The target is a bacterial plasmid pRiA4b Orf3-like domain-containing protein.

Target sequence: MTAHRPLVLASPIYQLKITLKVLRPLIWRRFQVPGDYTLDRLHRVIQRVMGWTDTHLHEFIVRRRHHGTSSDEWEGPPVVSERSARLCDVAPREKARFVYVYDFGDSWEHDLLVEKIVEPQPGQRYPVCLAGQHACPPEDCGGYPGYSDFVSAISNPKHPEHAEMLEWVGGAFDPWAFDLDGVNRALKRFRQT

Starting minibinder: KMTVEELERLIREGKEAKREFRRNRGPEVIRRLVSEEFIERMEKFGSLFKFLDFLYFLLRALR

The predicted pose of the binder on its target:
Amino acid sequence: MTAHRPLVLASPIYQLKITLKVLRPLIWRRFQVPGDYTLDRLHRVIQRVMGWTDTHLHEFIVRRRHHGTSSDEWEGPPVVSERSARLCDVAPREKARFVYVYDFGDSWEHDLLVEKIVEPQPGQRYPVCLAGQHACPPEDCGGYPGYSDFVSAISNPKHPEHAEMLEWVGGAFDPWAFDLDGVNRALKRFRQT
Amino acid sequence: KMTVEELERLIREGKEAKREFRRNRGPEVIRRLVSEEFIERMEKFGSLFKFLDFLYFLLRALR
């Protein structure tokens, strides 16, 4: 028995490299998303890829245009709505670059690079994380100087704040670690929304 | 419409509140660090951290 089903053309897949600026050694992730994602949905993927909790505001900056939350609750200058801007429209070619900023106080700036635009692989679910290096700074650690101070405190048992900082972060933090499987478990849960 | 001076004042309040929040201080301690105006605006916005981020965004736009 053959039944005709409508052909659905799959969105192209964007392979993105996101790199947190300023800090050394570099903190980065390589991941894949459908190109028809809105920037709002891309933001939610980035939060999971980095391991943050979306407790702060964010923006995307594409060729000097700021994309973020619309002004419906907002008395500030207008920005382009990230809910209506699609990744494939704002970054239509390989090697395109744009910026993601999370937390306007701590100012975590990231470079995004479109490494590849490919067809979906059969059997592969998206989004998916392919690789990365180093732990993301903890939420609210105080930006670049605060992270430097935090790492100094937790790495030296004689530091006056050693015990306090370890307790604050939950007992342990390894700046060199990256848990690819953990990120992909979070992305599996995200796909079910 | 907020002035730069009002924004800078609210930002100073928010930074101190965020600092005490990181130290696991209770909400009563944090409320004493900020003005009634801060609380009123923050409540309409729905989040201390997002409200503070919004203030930084406004200040950046005025410069």

All structures here are computer models, and every effect on binding is predicted from those models rather than measured.

## Variant 1: F49L

With F49L, computed binding goes up. Phe49, in the binder's fourth helix, lies against the target's Thr55, His56 and Asp140. Leucine keeps Thr55 and His56 but lets go of Asp140, while binder Leu58 picks up target Glu75. A smaller hydrophobic side chain may fit this polar surface more comfortably. This variant becomes the reference.

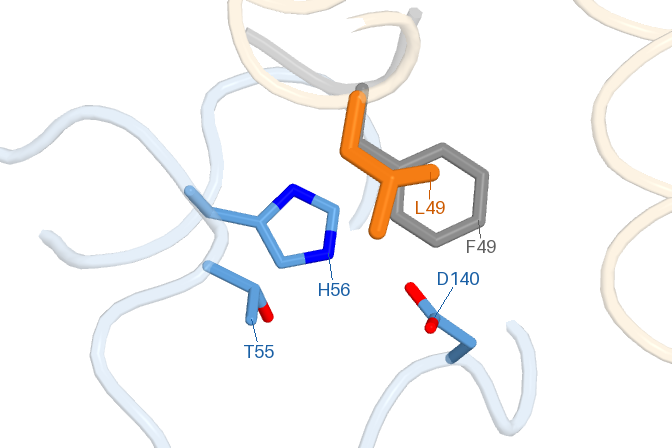
F49L beside target Thr55, His56 and Asp140, with the old side chain gray, the new one orange and target residues blue. In every panel, a dashed line is a polar contact in that particular model; a bond that most other predictions lack is treated as absent in the text.

## Variant 2: K1E and R22S

K1E with R22S leaves predicted binding about level. The binder's Lys1 only grazes target Glu75, whereas Arg22, in the first helix, hydrogen-bonds to the target's Asp140 backbone and rests on Asp140 and Trp168. Neither replacement makes steady contact, and binder Leu58 leaves Glu75, so these interactions look dispensable. The reference stays.

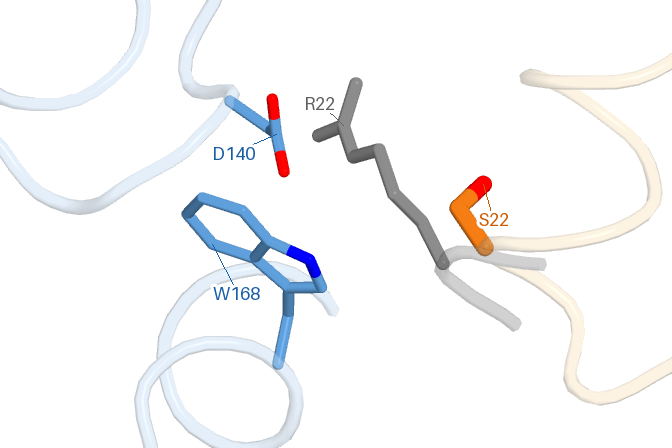
R22S with target Asp140 and Trp168.

## Variant 3: F45V

F45V scores about the same as the reference and is not kept. In the binder's third helix, Phe45 just brushes target Leu57, while valine sits against target Trp74. Binder Leu58 again loses Glu75, with no evident net cost.

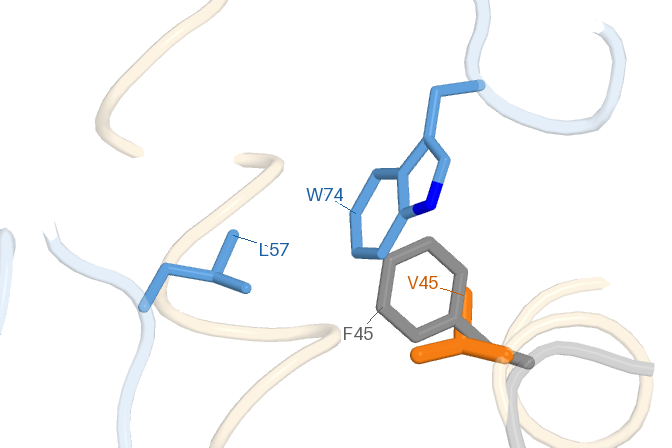
F45V with target Leu57 and Trp74.

## Variant 4: Y56H and R60K

The variant carrying Y56H and R60K is expected to be a weaker binder and is dropped. Histidine covers the target's Phe104 and Gly105 as tyrosine does. Lysine, though still positive, fails to keep Arg60's salt bridge to target Glu59, and the Leu58 contact also goes. The missing bridge is a plausible cause, but the smaller ring at 56 could contribute too.

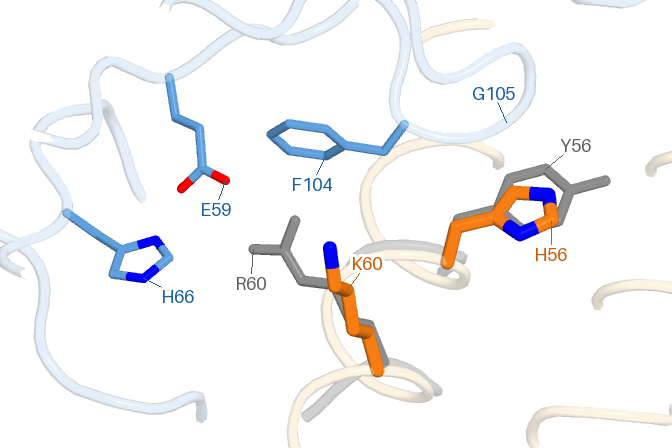
Y56H and R60K with target Glu59, His66, Phe104 and Gly105.

## Variant 5: K50G

K50G sends computed binding sharply down, so lysine stays. The binder's Lys50 lies along target Thr55, His56 and Leu57, whereas glycine only skims Thr55 and Leu57. Removing the long side chain probably costs packing, and glycine may also loosen the fourth helix. Binder Leu58 loses its contact, and a new salt bridge from binder Arg23 to target Glu164 does not rescue the variant.

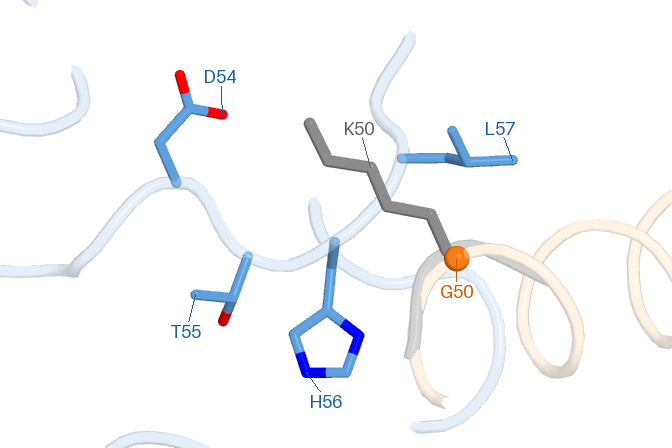
K50G with target Asp54, Thr55, His56 and Leu57.

## Variant 6: K18Y and R60H

Together, K18Y and R60H score far below the reference and are discarded. Tyrosine trades Lys18's salt bridge with target Asp140 for a hydrogen bond. Histidine gives up Arg60's bridge to target Glu59 and hardly reaches Phe104 and Ser107.

Elsewhere, binder Arg22 and Ala61 lose target Asp140 and Pro77, respectively, while binder Lys44 and Phe54 gain Glu73. Removing positive charge opposite acidic residues likely hurts, though the two changes cannot be separated.

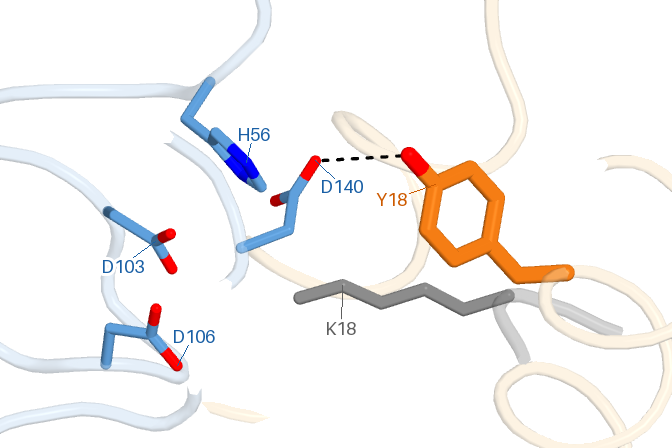
K18Y with target His56, Asp103, Asp106 and Asp140.

## Variant 7: K44R

K44R makes no real difference to the modelled interaction and is not adopted. Lys44, in the binder's third helix, has only a glancing contact with target Glu73, and arginine finds no steady partner. Binder Leu58 slips off Glu75, again without apparent penalty.

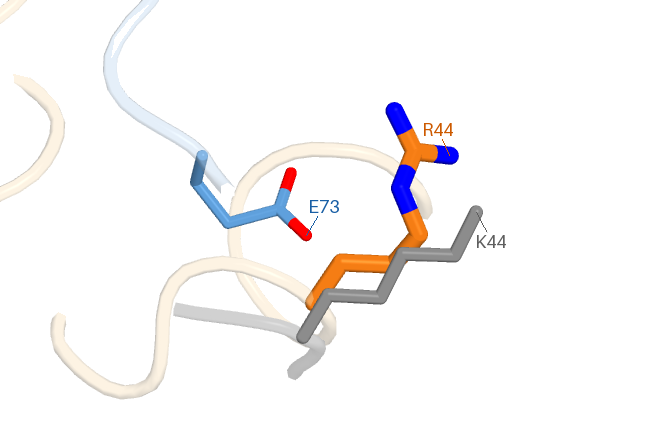
K44R with target Glu73.

## Variant 8: D53Y

D53Y scores far below the reference, which stands. The binder's Asp53 nestles among target His56, Leu57 and Phe104, hydrogen-bonding to His56 and to the backbones of Leu57 and Phe104, despite the like charge of nearby Asp103. The tyrosine variant cannot be placed reliably on the target, so its contacts are unknown. Presumably a bulky ring cannot reproduce this compact polar network.

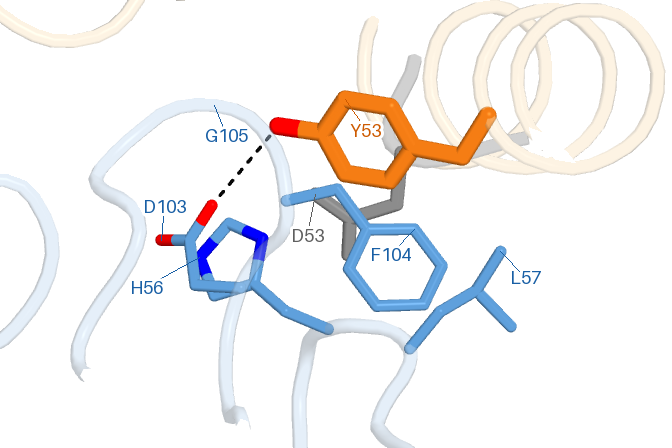
D53Y with target His56, Leu57, Asp103, Phe104 and Gly105.

## Variant 9: R22F and D53W

Combining R22F and D53W gives a much weaker predicted binder, and neither change is kept. Again, the model yields no trustworthy binding arrangement. Since binder position 22 tolerates serine while tyrosine alone at 53 is so costly, the tryptophan is the likelier cause.

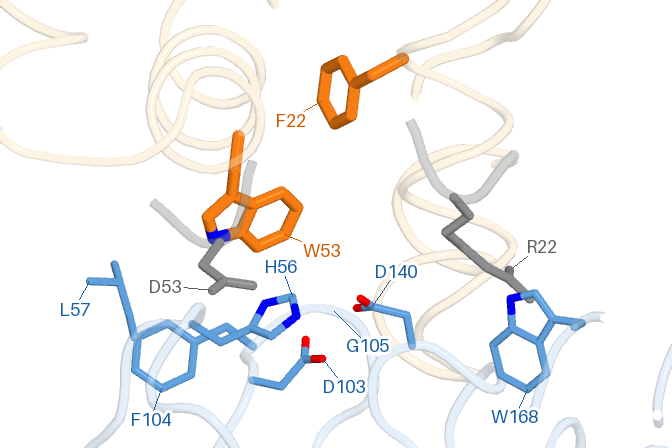
D53W and R22F laid onto the reference's pose, with target His56, Leu57, Asp103, Phe104, Gly105, Asp140 and Trp168.

## Variant 10: F21L and F54Y

With F21L and F54Y, the modelled interaction gets stronger. Binder position 21 has no steady target contact before or after. At 54, tyrosine keeps the packing against target Trp74 and adds a hydrogen bond to the Glu75 backbone, while binder Arg22 stops leaning on Asp140.

The added hydroxyl is the obvious explanation, although an indirect effect of Leu21 is possible. Both changes join Leu49 in the new reference.

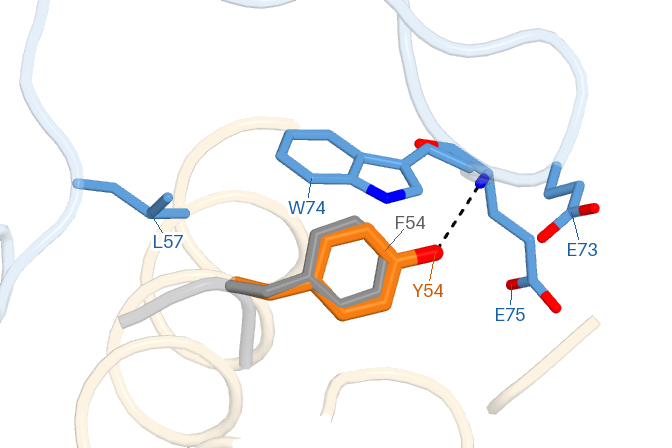
F54Y with target Leu57, Glu73, Trp74 and Glu75.

## Variant 11: R22I and F45W

Computed binding holds roughly steady with R22I and F45W, so the reference is unchanged. In that reference, binder Arg22 rests on target Trp168 and Phe45 on Trp74. Isoleucine adds target Asp140, tryptophan adds Leu57, and binder Phe57 gains Trp74. Extra contact evidently does not guarantee a better prediction.

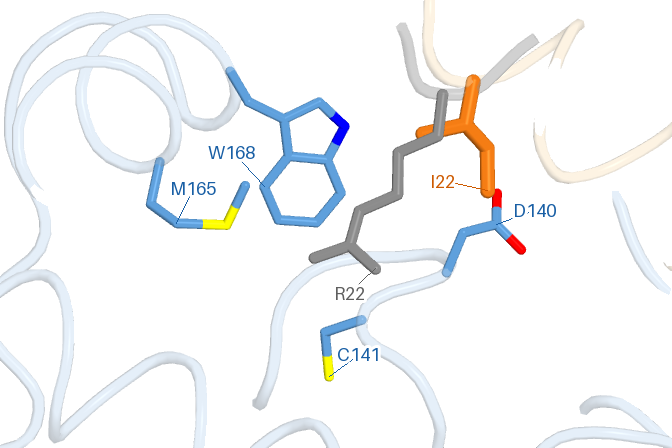
R22I with target Asp140, Cys141, Met165 and Trp168.

## Variant 12: L58F

L58F lowers computed binding and is set aside. The binder's Leu58 touches target Glu75; phenylalanine reaches Gly76 as well, and binder Phe57 gains Trp74. These contacts do not explain the decline, though the larger ring may sit awkwardly against this loop.

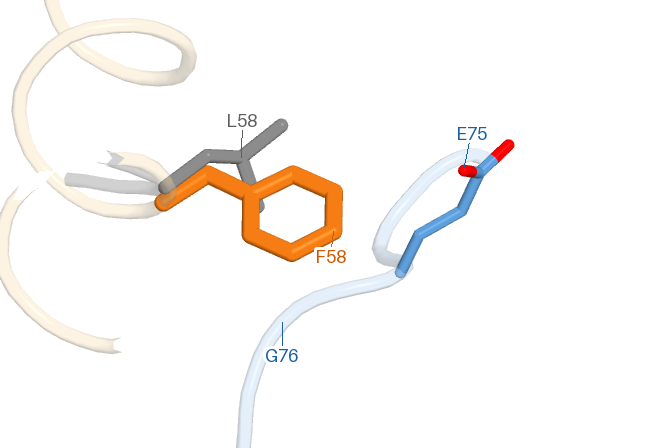
L58F with target Glu75 and Gly76.

## Variant 13: L49N and F57P

The pair L49N and F57P scores below the reference and goes no further. Asparagine keeps Leu49's packing on target His56 and adds hydrogen bonds to Thr55 and His56. Proline retains target Phe104 but swaps Pro77 and Val79 for Trp74.

Binder Phe45 also loses Trp74, and Tyr54 loses its hydrogen bond. Proline tends to distort helices, making it the natural suspect, but neither change is tested alone.

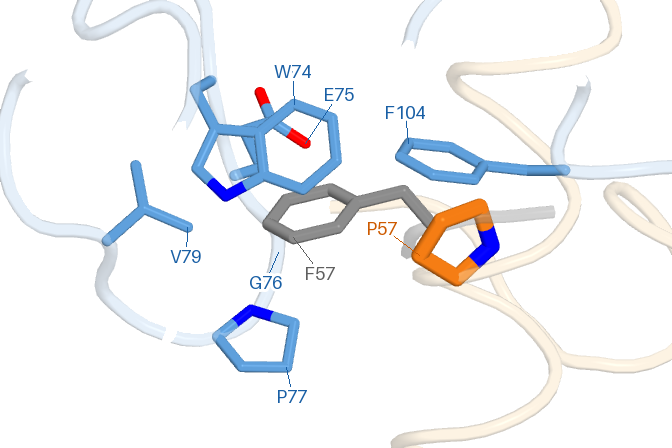
F57P with target Trp74, Glu75, Gly76, Pro77, Val79 and Phe104.

## Variant 14: K18V and R60F

K18V plus R60F is expected to bind much more weakly, and the reference stays. Here binder Lys18 forms salt bridges with target Asp106 and Asp140, while valine makes no steady contact. Position 60 only brushes target Phe104 as either residue, and binder Arg22 loses Trp168. Together with variant 6, this points toward Lys18, although both variants also replace Arg60.

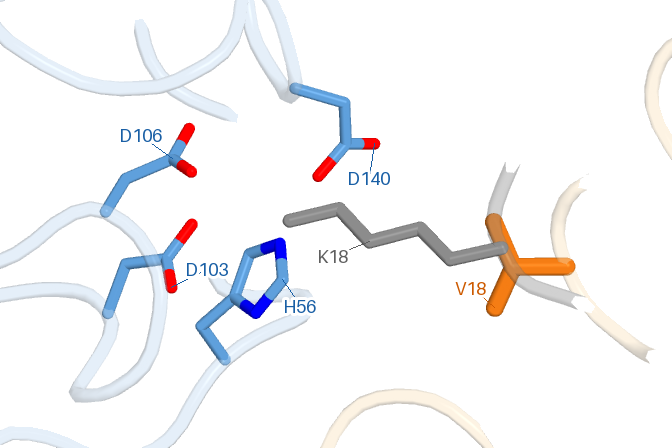
K18V with target His56, Asp103, Asp106 and Asp140.

## Variant 15: D53E and F57Y

The modelled interaction gets far weaker with D53E and F57Y, so neither is retained. Glutamate preserves Asp53's hydrogen bonds but now presses against the target's negative Asp103. Tyrosine keeps target Phe104, leaves Pro77 and Val79 for Trp74 and Glu59, and hydrogen-bonds to Glu59 and His66.

Binder Arg41 gains a salt bridge to target Glu75, but Lys18 loses Asp140 and Arg22 loses Trp168. Charge repulsion, lost hydrophobic packing or both could be responsible.

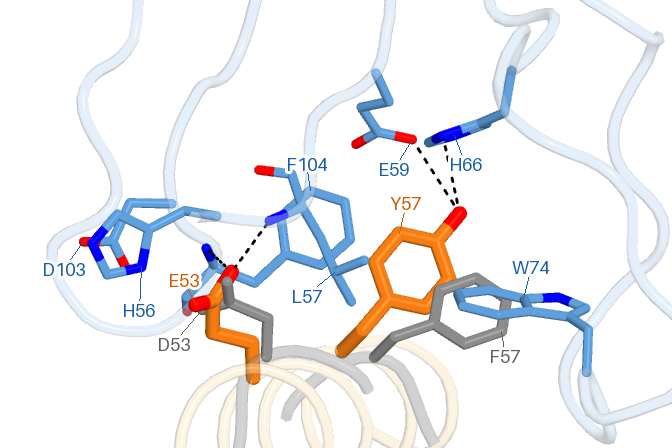
D53E and F57Y with target His56, Leu57, Glu59, His66, Trp74, Asp103 and Phe104.

## Variant 16: F57E

F57E brings computed binding down and is not kept. The binder's Phe57 covers the hydrophobic patch of target Pro77, Val79 and Phe104. Glutamate touches Trp74 and Phe104 instead and puts negative charge near target Glu59. Binder Tyr54 gains a hydrogen bond to the Glu73 backbone, while Phe45 loses Trp74. Every replacement at 57 gives up Pro77 and Val79, suggesting that this patch matters.

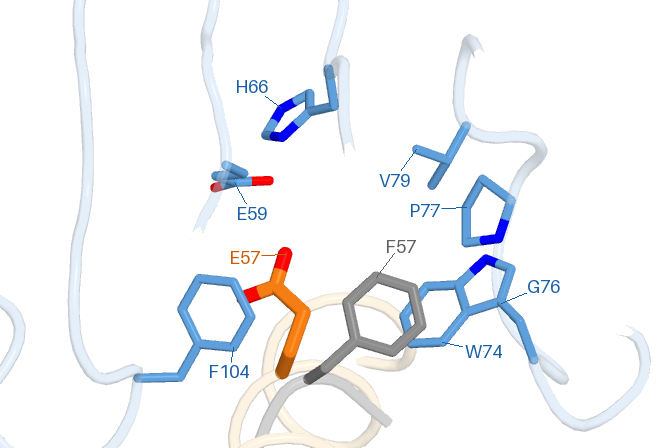
F57E with target Glu59, His66, Trp74, Gly76, Pro77, Val79 and Phe104.

## What the predictions favor

The best design overall is variant 10, carrying F21L, F49L and F54Y. It scores far above the starting design and has a confidently modelled interface.

Final sequence: KMTVEELERLIREGKEAKRELRRNRGPEVIRRLVSEEFIERMEKFGSLLKFLDYLYFLLRALR

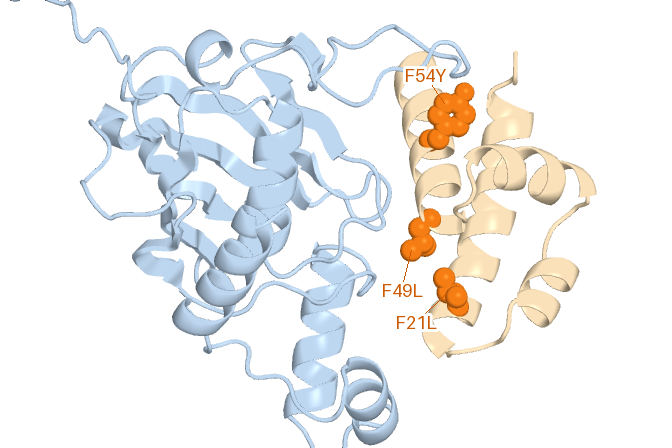
The final complex, with the target pale blue, the binder pale orange and side chains that differ from the start as orange spheres.

The predictions favor a binder whose fourth helix carries most of the interface. Position 53 calls for a short aspartate that hydrogen-bonds to target His56 and the Leu57 and Phe104 backbones. Lys50 supplies a long side chain across target Thr55 to Leu57, and Phe57 a hydrophobic ring for Pro77, Val79 and Phe104. Leucine is preferred to phenylalanine at 49 and 58.

With less certainty, because these positions change only in pairs, the models favor Tyr54 against the target's Trp74 and Glu75 backbone, and Lys18 facing Asp106 and Asp140. Tyr56 and Arg60 are worth keeping on similarly mixed evidence. Binder positions 1, 22, 44 and 45 appear more forgiving.

The predictions argue against large aromatics at 53, glycine at 50 and glutamate at 57. Glutamate at 53, proline or tyrosine at 57, and uncharged residues at 18 are probably best avoided too.